The target is a DUF3658 domain-containing protein from Variovorax.

Target sequence: MNDDIYDAELSPSEGARVAKLSQAELSLIDAALFSQVSDDWRKVARVVGMAMLSMPDRLSEVPDVFFAKRVGLLVELGRLESQGDLRRMRFSEVRRIPA

Starting binder sequence: MEEEEEEIYEALLRKIDESRSEIPREDREEIEGFVDRVVGGLPPEAAERLIRLGFARLIRRSPERAERYRRILERVLRELRRAAREIEERRRRR

Backbone model:
């Protein structure tokens, strides 16, 4: 069942803010996420939280749920492996895909 | 350890709930959701920095409440530090 479960969606104002992010800013977010991933399973919430702490002040308002959406995209693109439900960042994990 | 993370998570949410008469419901639900989603799964040092980030966002949006939010933040951080010390002391006694 899903009604107590999923992380919040972006609000309309948050959506408008993230829609203005440049490709360079998206790359910075993705790089920060990758820097927190390892060969071992790691909670998505930890990856997201640590990536947020590494952001410059200009990106300090990017919401945690957007970072989690970027993690989901990286998994979809085959850049990360996942387990658990990615709609719940505290209860899902990711790791690096072996070269 | 999952039980220790749960203790920090519960302590933070309890302290925020104790301040509910001082925070509009929408802001309280926002900071509680942030704690539930990401802050509660982190080591105490990182959790402290993320909580400060969450309250900074609330203050930026509602500057007229800045002193109130700073007071609440300090209570929350004090509770986080207390919970973290208790966990660390239990680890040393083992």
């Amino acid at each position: 069942m899903n009604d107590d479960i999923y992380d919040a969606e972006l609000s309309p104002s948050e959506g408008a803010r993230v829609a203005k992010l440049s490709q360079a800013e998206l790359s910075l977010i993705d790089a920060a996420l990758f820097s927190q991933v390892s060969d071992d399973w790691r909670k998505v919430a930890r990856v997201v939280g640590m990536a947020m702490l590494s952001m410059p002040d200009r990106l300090s308002e990017v919401p945690d749920v957007f970072f989690a959406k970027r993690v989901g995209l990286l998994v979809e693109l085959g850049r990360l492996e996942s387990q658990g439900d990615l709609r719940r960042m505290r209860f899902s994990e990711v790791r690096r895909i072996p070269a | 350890m999952e039980e220790e993370e749960e203790e920090i998570y519960e302590a933070l949410l309890r302290k925020i709930d104790e301040s509910r008469s001082e925070i509009p419901r929408e802001d309280r639900e926002e900071i509680e959701g942030f704690v539930d989603r990401v802050v509660g799964g982190l080591p105490p040092e990182a959790a402290e920095r993320l909580i400060r980030l969450g309250f900074a966002r609330l203050i930026r949006r509602s500057p007229e409440r800045a002193e109130r939010y700073r007071r609440i933040l300090e209570r929350v951080l004090r509770e986080l530090r207390r919970a973290a010390r208790e966990i660390e002391e239990r680890r040393r006694r083992r």

All structures and changes in binding described here are computed predictions, not measurements.

Round 1 tries Arg49Gln+Leu50Met, and the variant is predicted to bind on par with the incumbent, the best design so far, which here is the starting binder. Both positions lie in the binder's third helix. Gln49 rests against the target's Leu53, as arginine did. Met50 keeps leucine's contacts with the target's Gly49 and Leu53 and adds Met52, while the binder's Leu42 reaches the target's Gly49 and Met50. The extra contacts bring no clear gain, and neither mutation is kept.

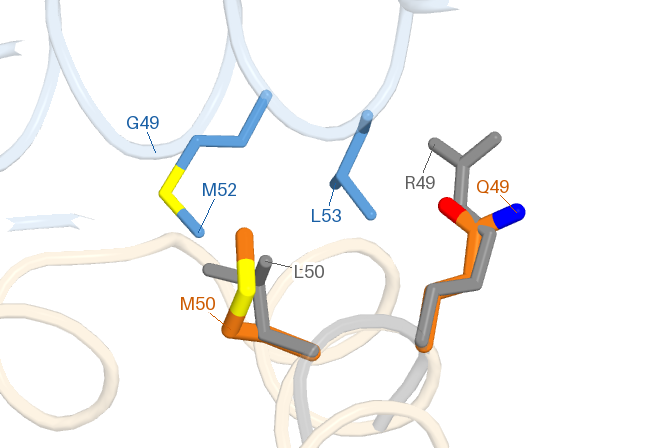
Arg49Gln+Leu50Met beside the target's Gly49, Met52 and Leu53, with old side chains in gray, new ones in orange and target residues in blue. Each close-up shows one of several predicted models, with close polar atoms joined by dashes; the discussion ignores those that don't recur across predictions.

After Glu6Lys in round 2, the binder is predicted to hold the target about as tightly as the incumbent does. Glu6, in the first helix, forms a salt bridge with the target's Arg90, whereas lysine finds no lasting partner. Since even a charge reversal is tolerated, this bridge probably contributes little. Glu6 stays.

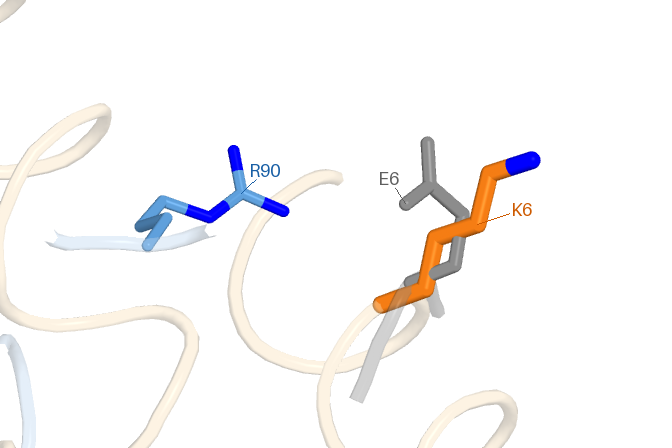
Glu6Lys near the target's Arg90.

In round 3, computed affinity is maintained following Arg37Lys. From the second helix, Arg37 lies against the target's Asp7, Val65 and Met89 and forms a salt bridge with Asp64. Lysine keeps the bridge and Met89, trading Asp7 and Val65 for Ala45 and Gly49, and several neighboring contacts rearrange. A long, positively charged side chain of either kind appears to serve. The incumbent keeps its arginine.

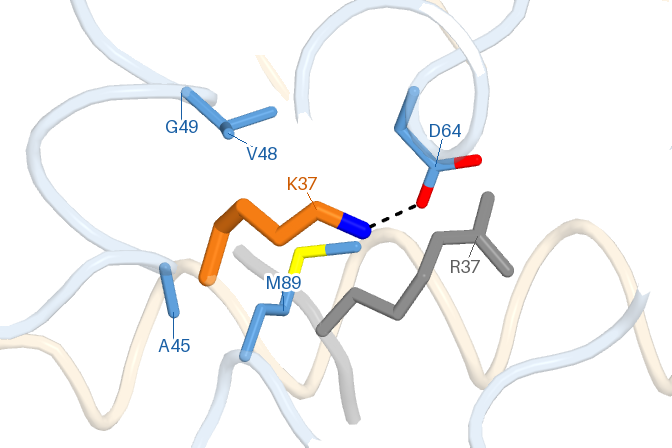
Arg37Lys among the target's Ala45, Val48, Gly49, Asp64 and Met89, with the old binder superimposed on the new pose.

Once Arg25Glu is made in round 4, the binder is expected to grip the target about as firmly as before. Neither residue at this second-helix position engages the target consistently, which probably explains why the charge can be flipped. The mutation is dropped.

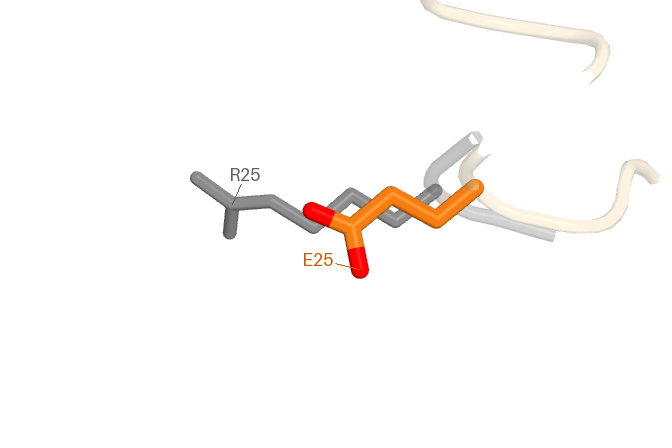
Arg25Glu, with no target residue close enough to show.

Round 5 brings Tyr9Glu, a variant that is predicted to bind more strongly than the incumbent. Tyr9, in the first helix, only grazes the target's Arg90, while glutamate forms a salt bridge with it. The binder's Asp36 loses its own bridge to that arginine, so the gain may come from a better-placed negative charge. Tyr9Glu is carried forward.

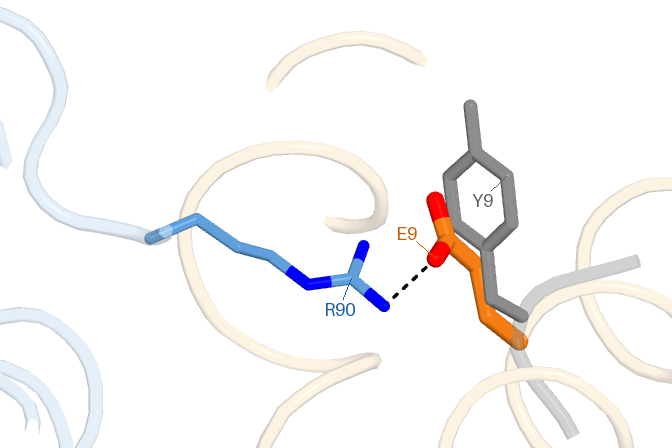
Tyr9Glu beside the target's Arg90.

After Asp36Ala+Gly41Ser in round 6, the modelled binder holds on more tightly than the incumbent. Both sites belong to the second helix. Ala36 retains aspartate's hydrogen bond to the target's Arg90, which is made through the binder's backbone and needs no particular side chain. Gly41 only brushed Arg90, whereas serine also lightly meets the target's Lys43, Ala45 and Arg46, and the binder's Leu42 gains contact with the target's Gly49. Alanine may steady the helix and serine may fill a small gap, but their effects cannot be separated. Both join the incumbent.

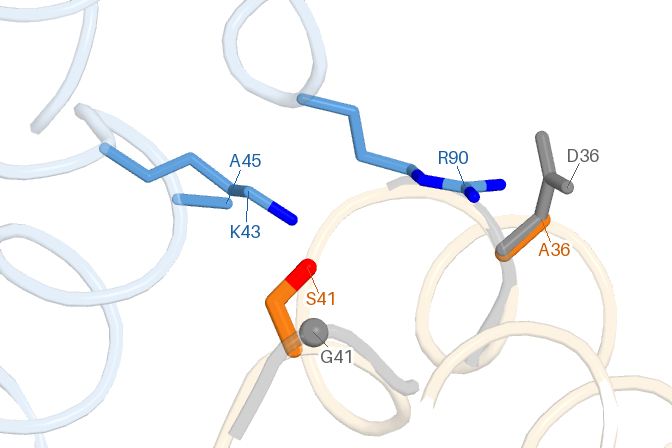
Asp36Ala+Gly41Ser with the target's Lys43, Ala45 and Arg90.

In round 7, predicted affinity falls sharply following Glu6Trp+Leu50Ser. Tryptophan leans on the target's Arg90, which Glu6 now hardly reaches. Ser50, however, gives up leucine's packing against the target's Gly49 and Leu53, leaving only a faint touch on the latter. Although the binder's Arg37 and Ser41 gain contacts, its Glu5 loses a salt bridge to the target's Lys43, and its Phe34 leaves the target's Met52 and Asp64. A small polar residue on a hydrophobic patch is a plausible cause, but the bulky tryptophan could share the blame. Both are discarded.

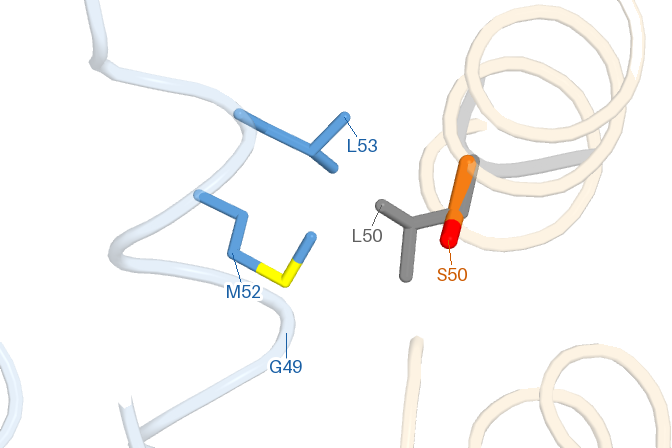
Leu50Ser facing the target's Gly49, Met52 and Leu53.

With Glu2Arg+Glu6Met in round 8, the binder should, by prediction, grip the target about as tightly as the incumbent does. Position 2, at the start of the first helix, has no persistent target contact with either residue, and Met6 skims the target's Arg90 just as glutamate did. These two acids seem dispensable, but replacing them offers no advantage, so they remain.

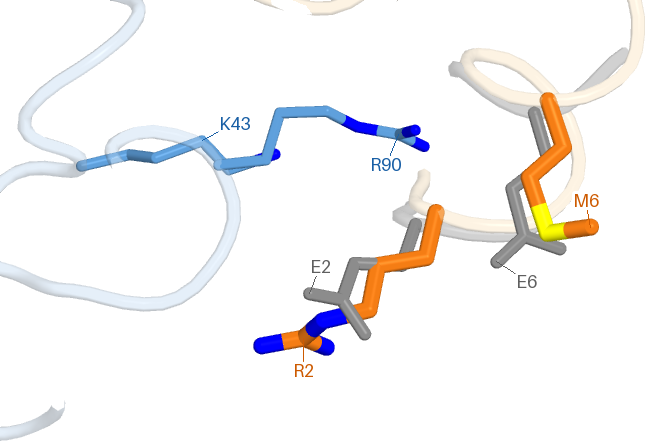
Glu2Arg+Glu6Met near the target's Lys43 and Arg90.

The Ser19Asn variant of round 9 is expected to match the incumbent in binding. This first-helix position stays clear of the target in both forms. The backbone hydrogen bond from the binder's Ala36 to the target's Arg90 disappears, apparently at little cost. Ser19 is retained.

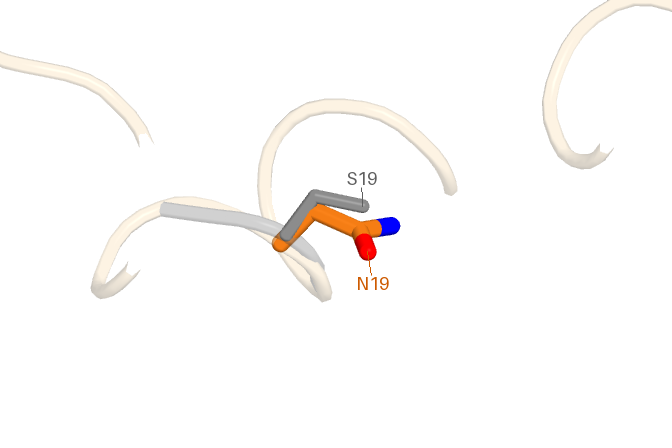
Ser19Asn, with no target residue within drawing range.

After Arg57Val in round 10, the binder's computed hold on the target is about the same as the incumbent's. Arg57, in the third helix, hydrogen-bonds to the backbone of the target's Ser60 and Val62 and lies against Glu61. Valine keeps only the Glu61 contact. The lost bonds may be worth little because water can satisfy such backbone groups too. Valine is not adopted.

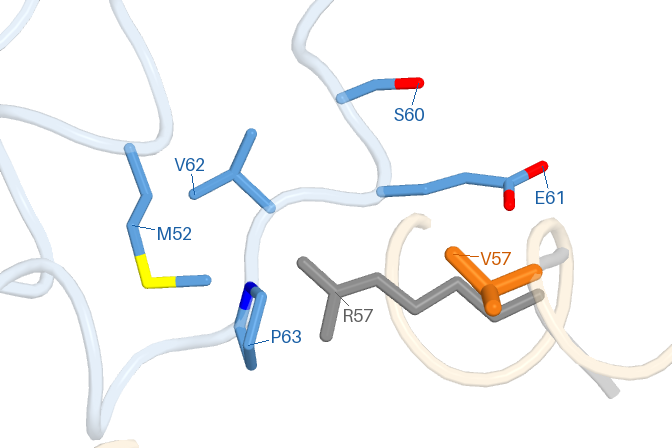
Arg57Val alongside the target's Met52, Ser60, Glu61, Val62 and Pro63.

In round 11, affinity is predicted to be maintained following Glu2Arg+Arg49Ser. Arg2 makes a glancing contact with the target's Phe91. In the incumbent, Arg49 both rests on the target's Leu53 and hydrogen-bonds to its backbone; serine preserves the packing without the bond. That bond therefore looks optional. The incumbent is unchanged.

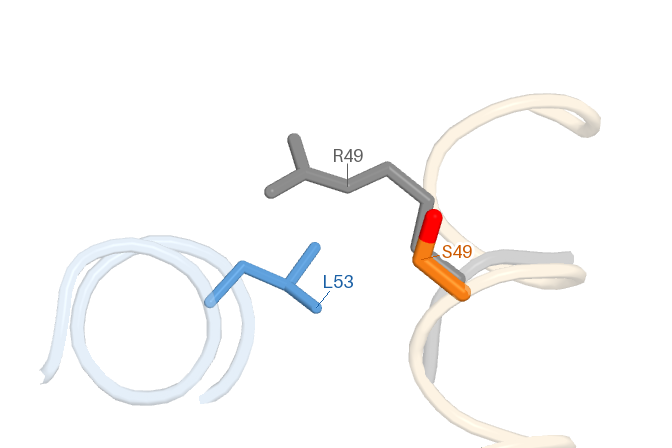
Arg49Ser next to the target's Leu53.

Once Arg37Asn is made in round 12, the binder is expected to grip the target far more loosely than the incumbent does. Asparagine still meets the target's Met89, but the salt bridge to Asp64 becomes a hydrogen bond, and the contacts with Asp7 and Val65 vanish. The binder's Val38 also loses the target's Met89. Since lysine was tolerated here, the likely requirement is positive charge on a long side chain, and asparagine offers neither charge nor length. Arg37 stays.

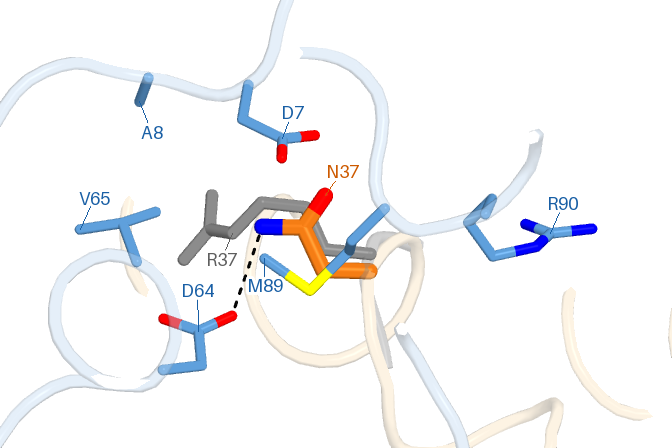
Arg37Asn among the target's Asp7, Ala8, Asp64, Val65, Met89 and Arg90.

Round 13 tests Phe34Leu, and this variant is predicted to show stronger binding than the incumbent. Phe34, in the second helix, lies against the target's Met52 and Asp64; leucine keeps only Asp64. Around it, the binder's Ser41, Ala46 and Leu50 settle against the target's Ala45, Met50 and Met52, respectively. Meanwhile the binder's Ala36, Val38 and Leu50 lose their respective links to the target's Arg90, Met89 and Gly49. With contacts both gained and lost, the cause is uncertain, but removing the ring may let the helices seat more comfortably. Phe34Leu enters the incumbent.

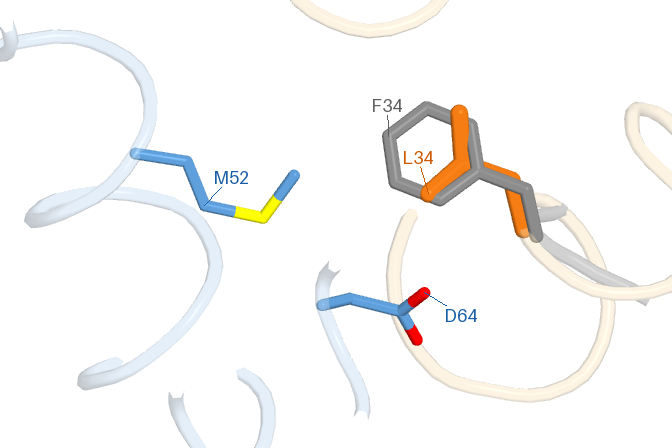
Phe34Leu beside the target's Met52 and Asp64.

After Arg49Phe in round 14, the modelled binder holds the target more loosely than the incumbent. Phenylalanine still sits against the target's Leu53 but cannot hydrogen-bond to its backbone. The missing bond is an incomplete explanation, since the variant carrying Ser49 also lacked it and held level. Glutamine was tolerated in a pair as well, so this site may favor polar residues or dislike a rigid ring. The mutation is rejected.

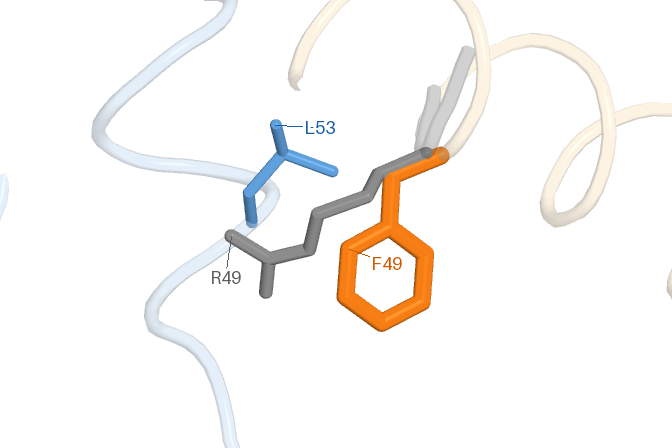
Arg49Phe against the target's Leu53.

In round 15, computed affinity drops steeply following Glu9His+Arg37Glu. Histidine replaces the salt bridge to the target's Arg90 with a marginal contact. Glu37 keeps the target's Met89 and hydrogen-bonds to the backbone of Ala8, but it puts a negative charge close to Asp7 and Asp64, where repulsion is likely. Earlier single mutations suggest that both positions matter, though this pair cannot show how the loss divides between them. Neither is kept.

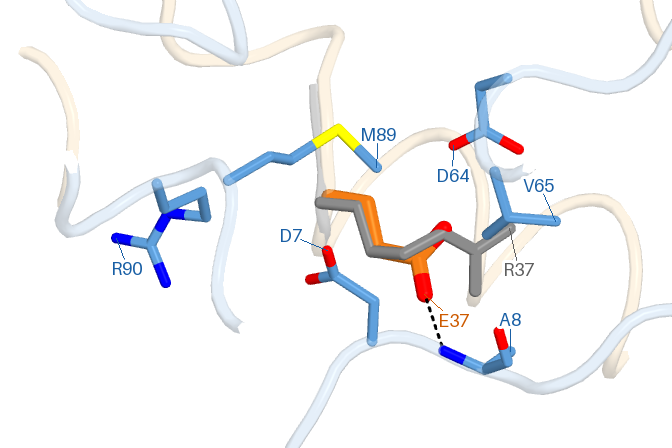
Arg37Glu among the target's Asp7, Ala8, Asp64, Val65, Met89 and Arg90.

With Ile72Val in round 16, the binder is predicted to grip about as tightly as the incumbent. The position is in the fourth helix and has no regular contact with the target before or after, so trimming a methyl group presumably leaves the interface alone. Ile72 remains.

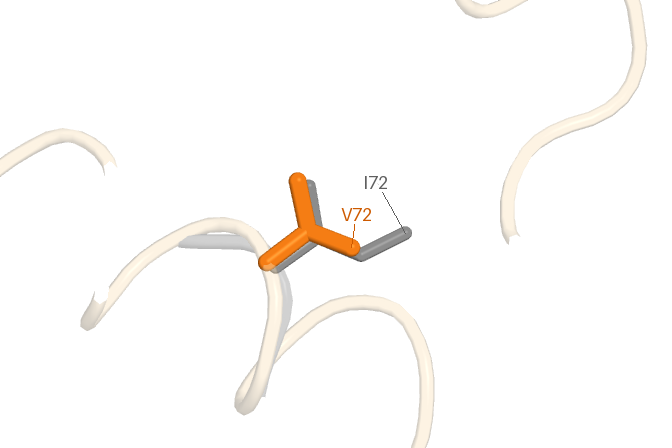
Ile72Val, with no target residue near enough to appear.

The Leu42Tyr+Leu53Ile variant of round 17 is expected to bind far more weakly than the incumbent. The binder's Leu42, in the loop between its second and third helices, nestles against the target's Arg46, Gly49 and Met50, while its Leu53, in the third helix, only just reaches the target's Ser60. The variant cannot be placed reliably on the target, so its contacts are unknown. Tyrosine may be too large for the loop's niche, or the branched isoleucine may disturb the helix. Both leucines stay.

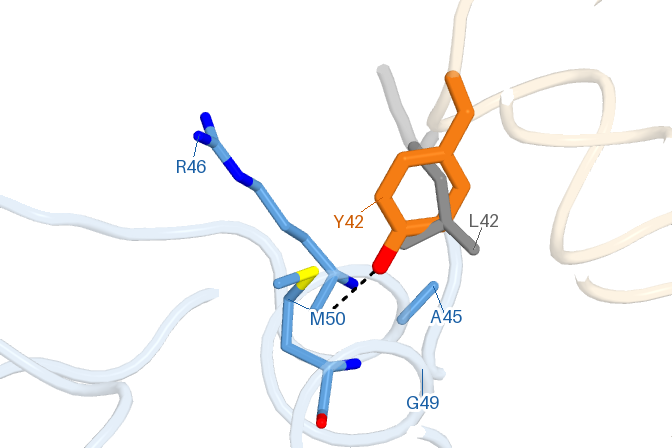
Leu42Tyr with the target's Ala45, Arg46, Gly49 and Met50.

After Ala66Glu in round 18, the binder is expected to hold on about as well as the incumbent. Neither alanine nor glutamate at this fourth-helix site keeps up any contact with the target, so the added charge probably has little to act on. It is not carried forward.

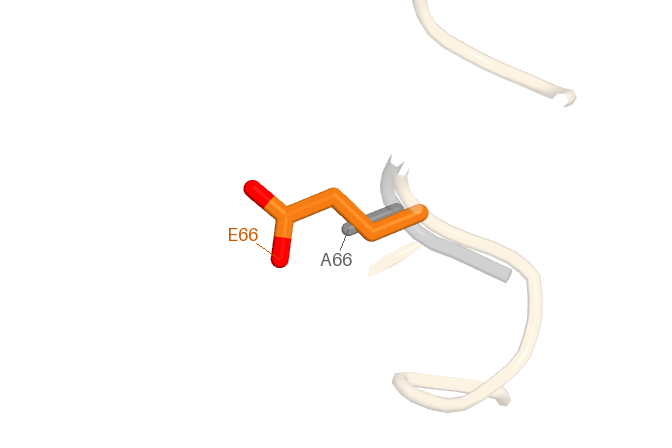
Ala66Glu, with no target residue close enough to be drawn.

In round 19, predicted affinity is maintained following Leu34Ile. Leucine rests against the target's Asp64, whereas isoleucine scarcely meets it. This suggests that leucine's earlier advantage owed more to shedding the aromatic ring than to that contact. Leu34 is retained.

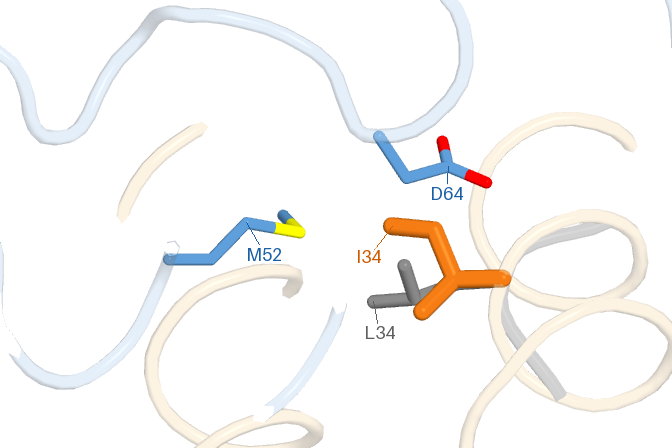
Leu34Ile near the target's Met52 and Asp64.

The best design overall is thus the incumbent from round 13, carrying Tyr9Glu+Phe34Leu+Asp36Ala+Gly41Ser. It is predicted to bind far better than the starting binder, and its interface is modelled with confidence.

Final binder sequence: MEEEEEEIEEALLRKIDESRSEIPREDREEIEGLVARVVGSLPPEAAERLIRLGFARLIRRSPERAERYRRILERVLRELRRAAREIEERRRRR

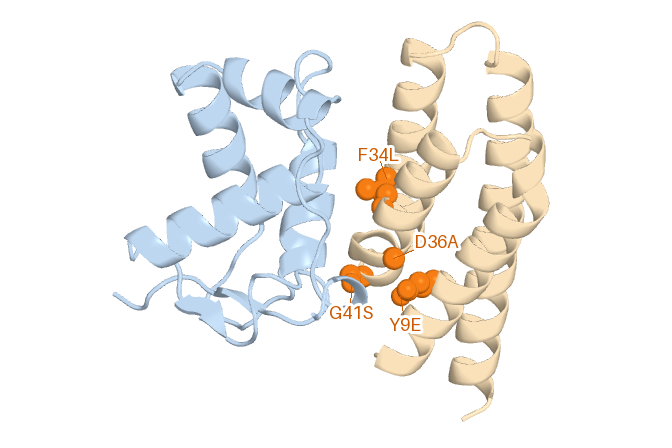
The whole final complex, with the target in pale blue, the binder in pale orange and the side chains that differ from the start as orange spheres.

For this target, the predictions favor two well-placed charges. Binder position 37 needs a long, positive side chain, arginine or lysine, that pairs with the target's Asp64 and lies along Met89. Position 9 does best, among the residues tried, with a glutamate that meets the target's Arg90. In the final model, the binder's Glu2 and Glu5 also bridge to the target's Lys43, and its Arg60 to the target's Glu61, but Glu2 appears replaceable and the other two were never varied.

Alongside these charges, the predictions favor moderately sized hydrophobic side chains: leucine at binder position 42 against the target's Arg46, Gly49 and Met50, leucine or methionine at 50 against the target's Met52 and Leu53, and leucine or isoleucine at 34 near the target's Asp64. The evidence for 42 and 50 comes only from paired mutations, as does the preference for Ala36 with Ser41. Position 49 seems best left polar, while the hydrogen bonds of Arg57 and the changes tried away from the interface matter little.

The predictions argue against a short neutral or acidic residue at binder position 37, against phenylalanine at 34 or 49 and, more tentatively, against serine at 50 or tyrosine at 42.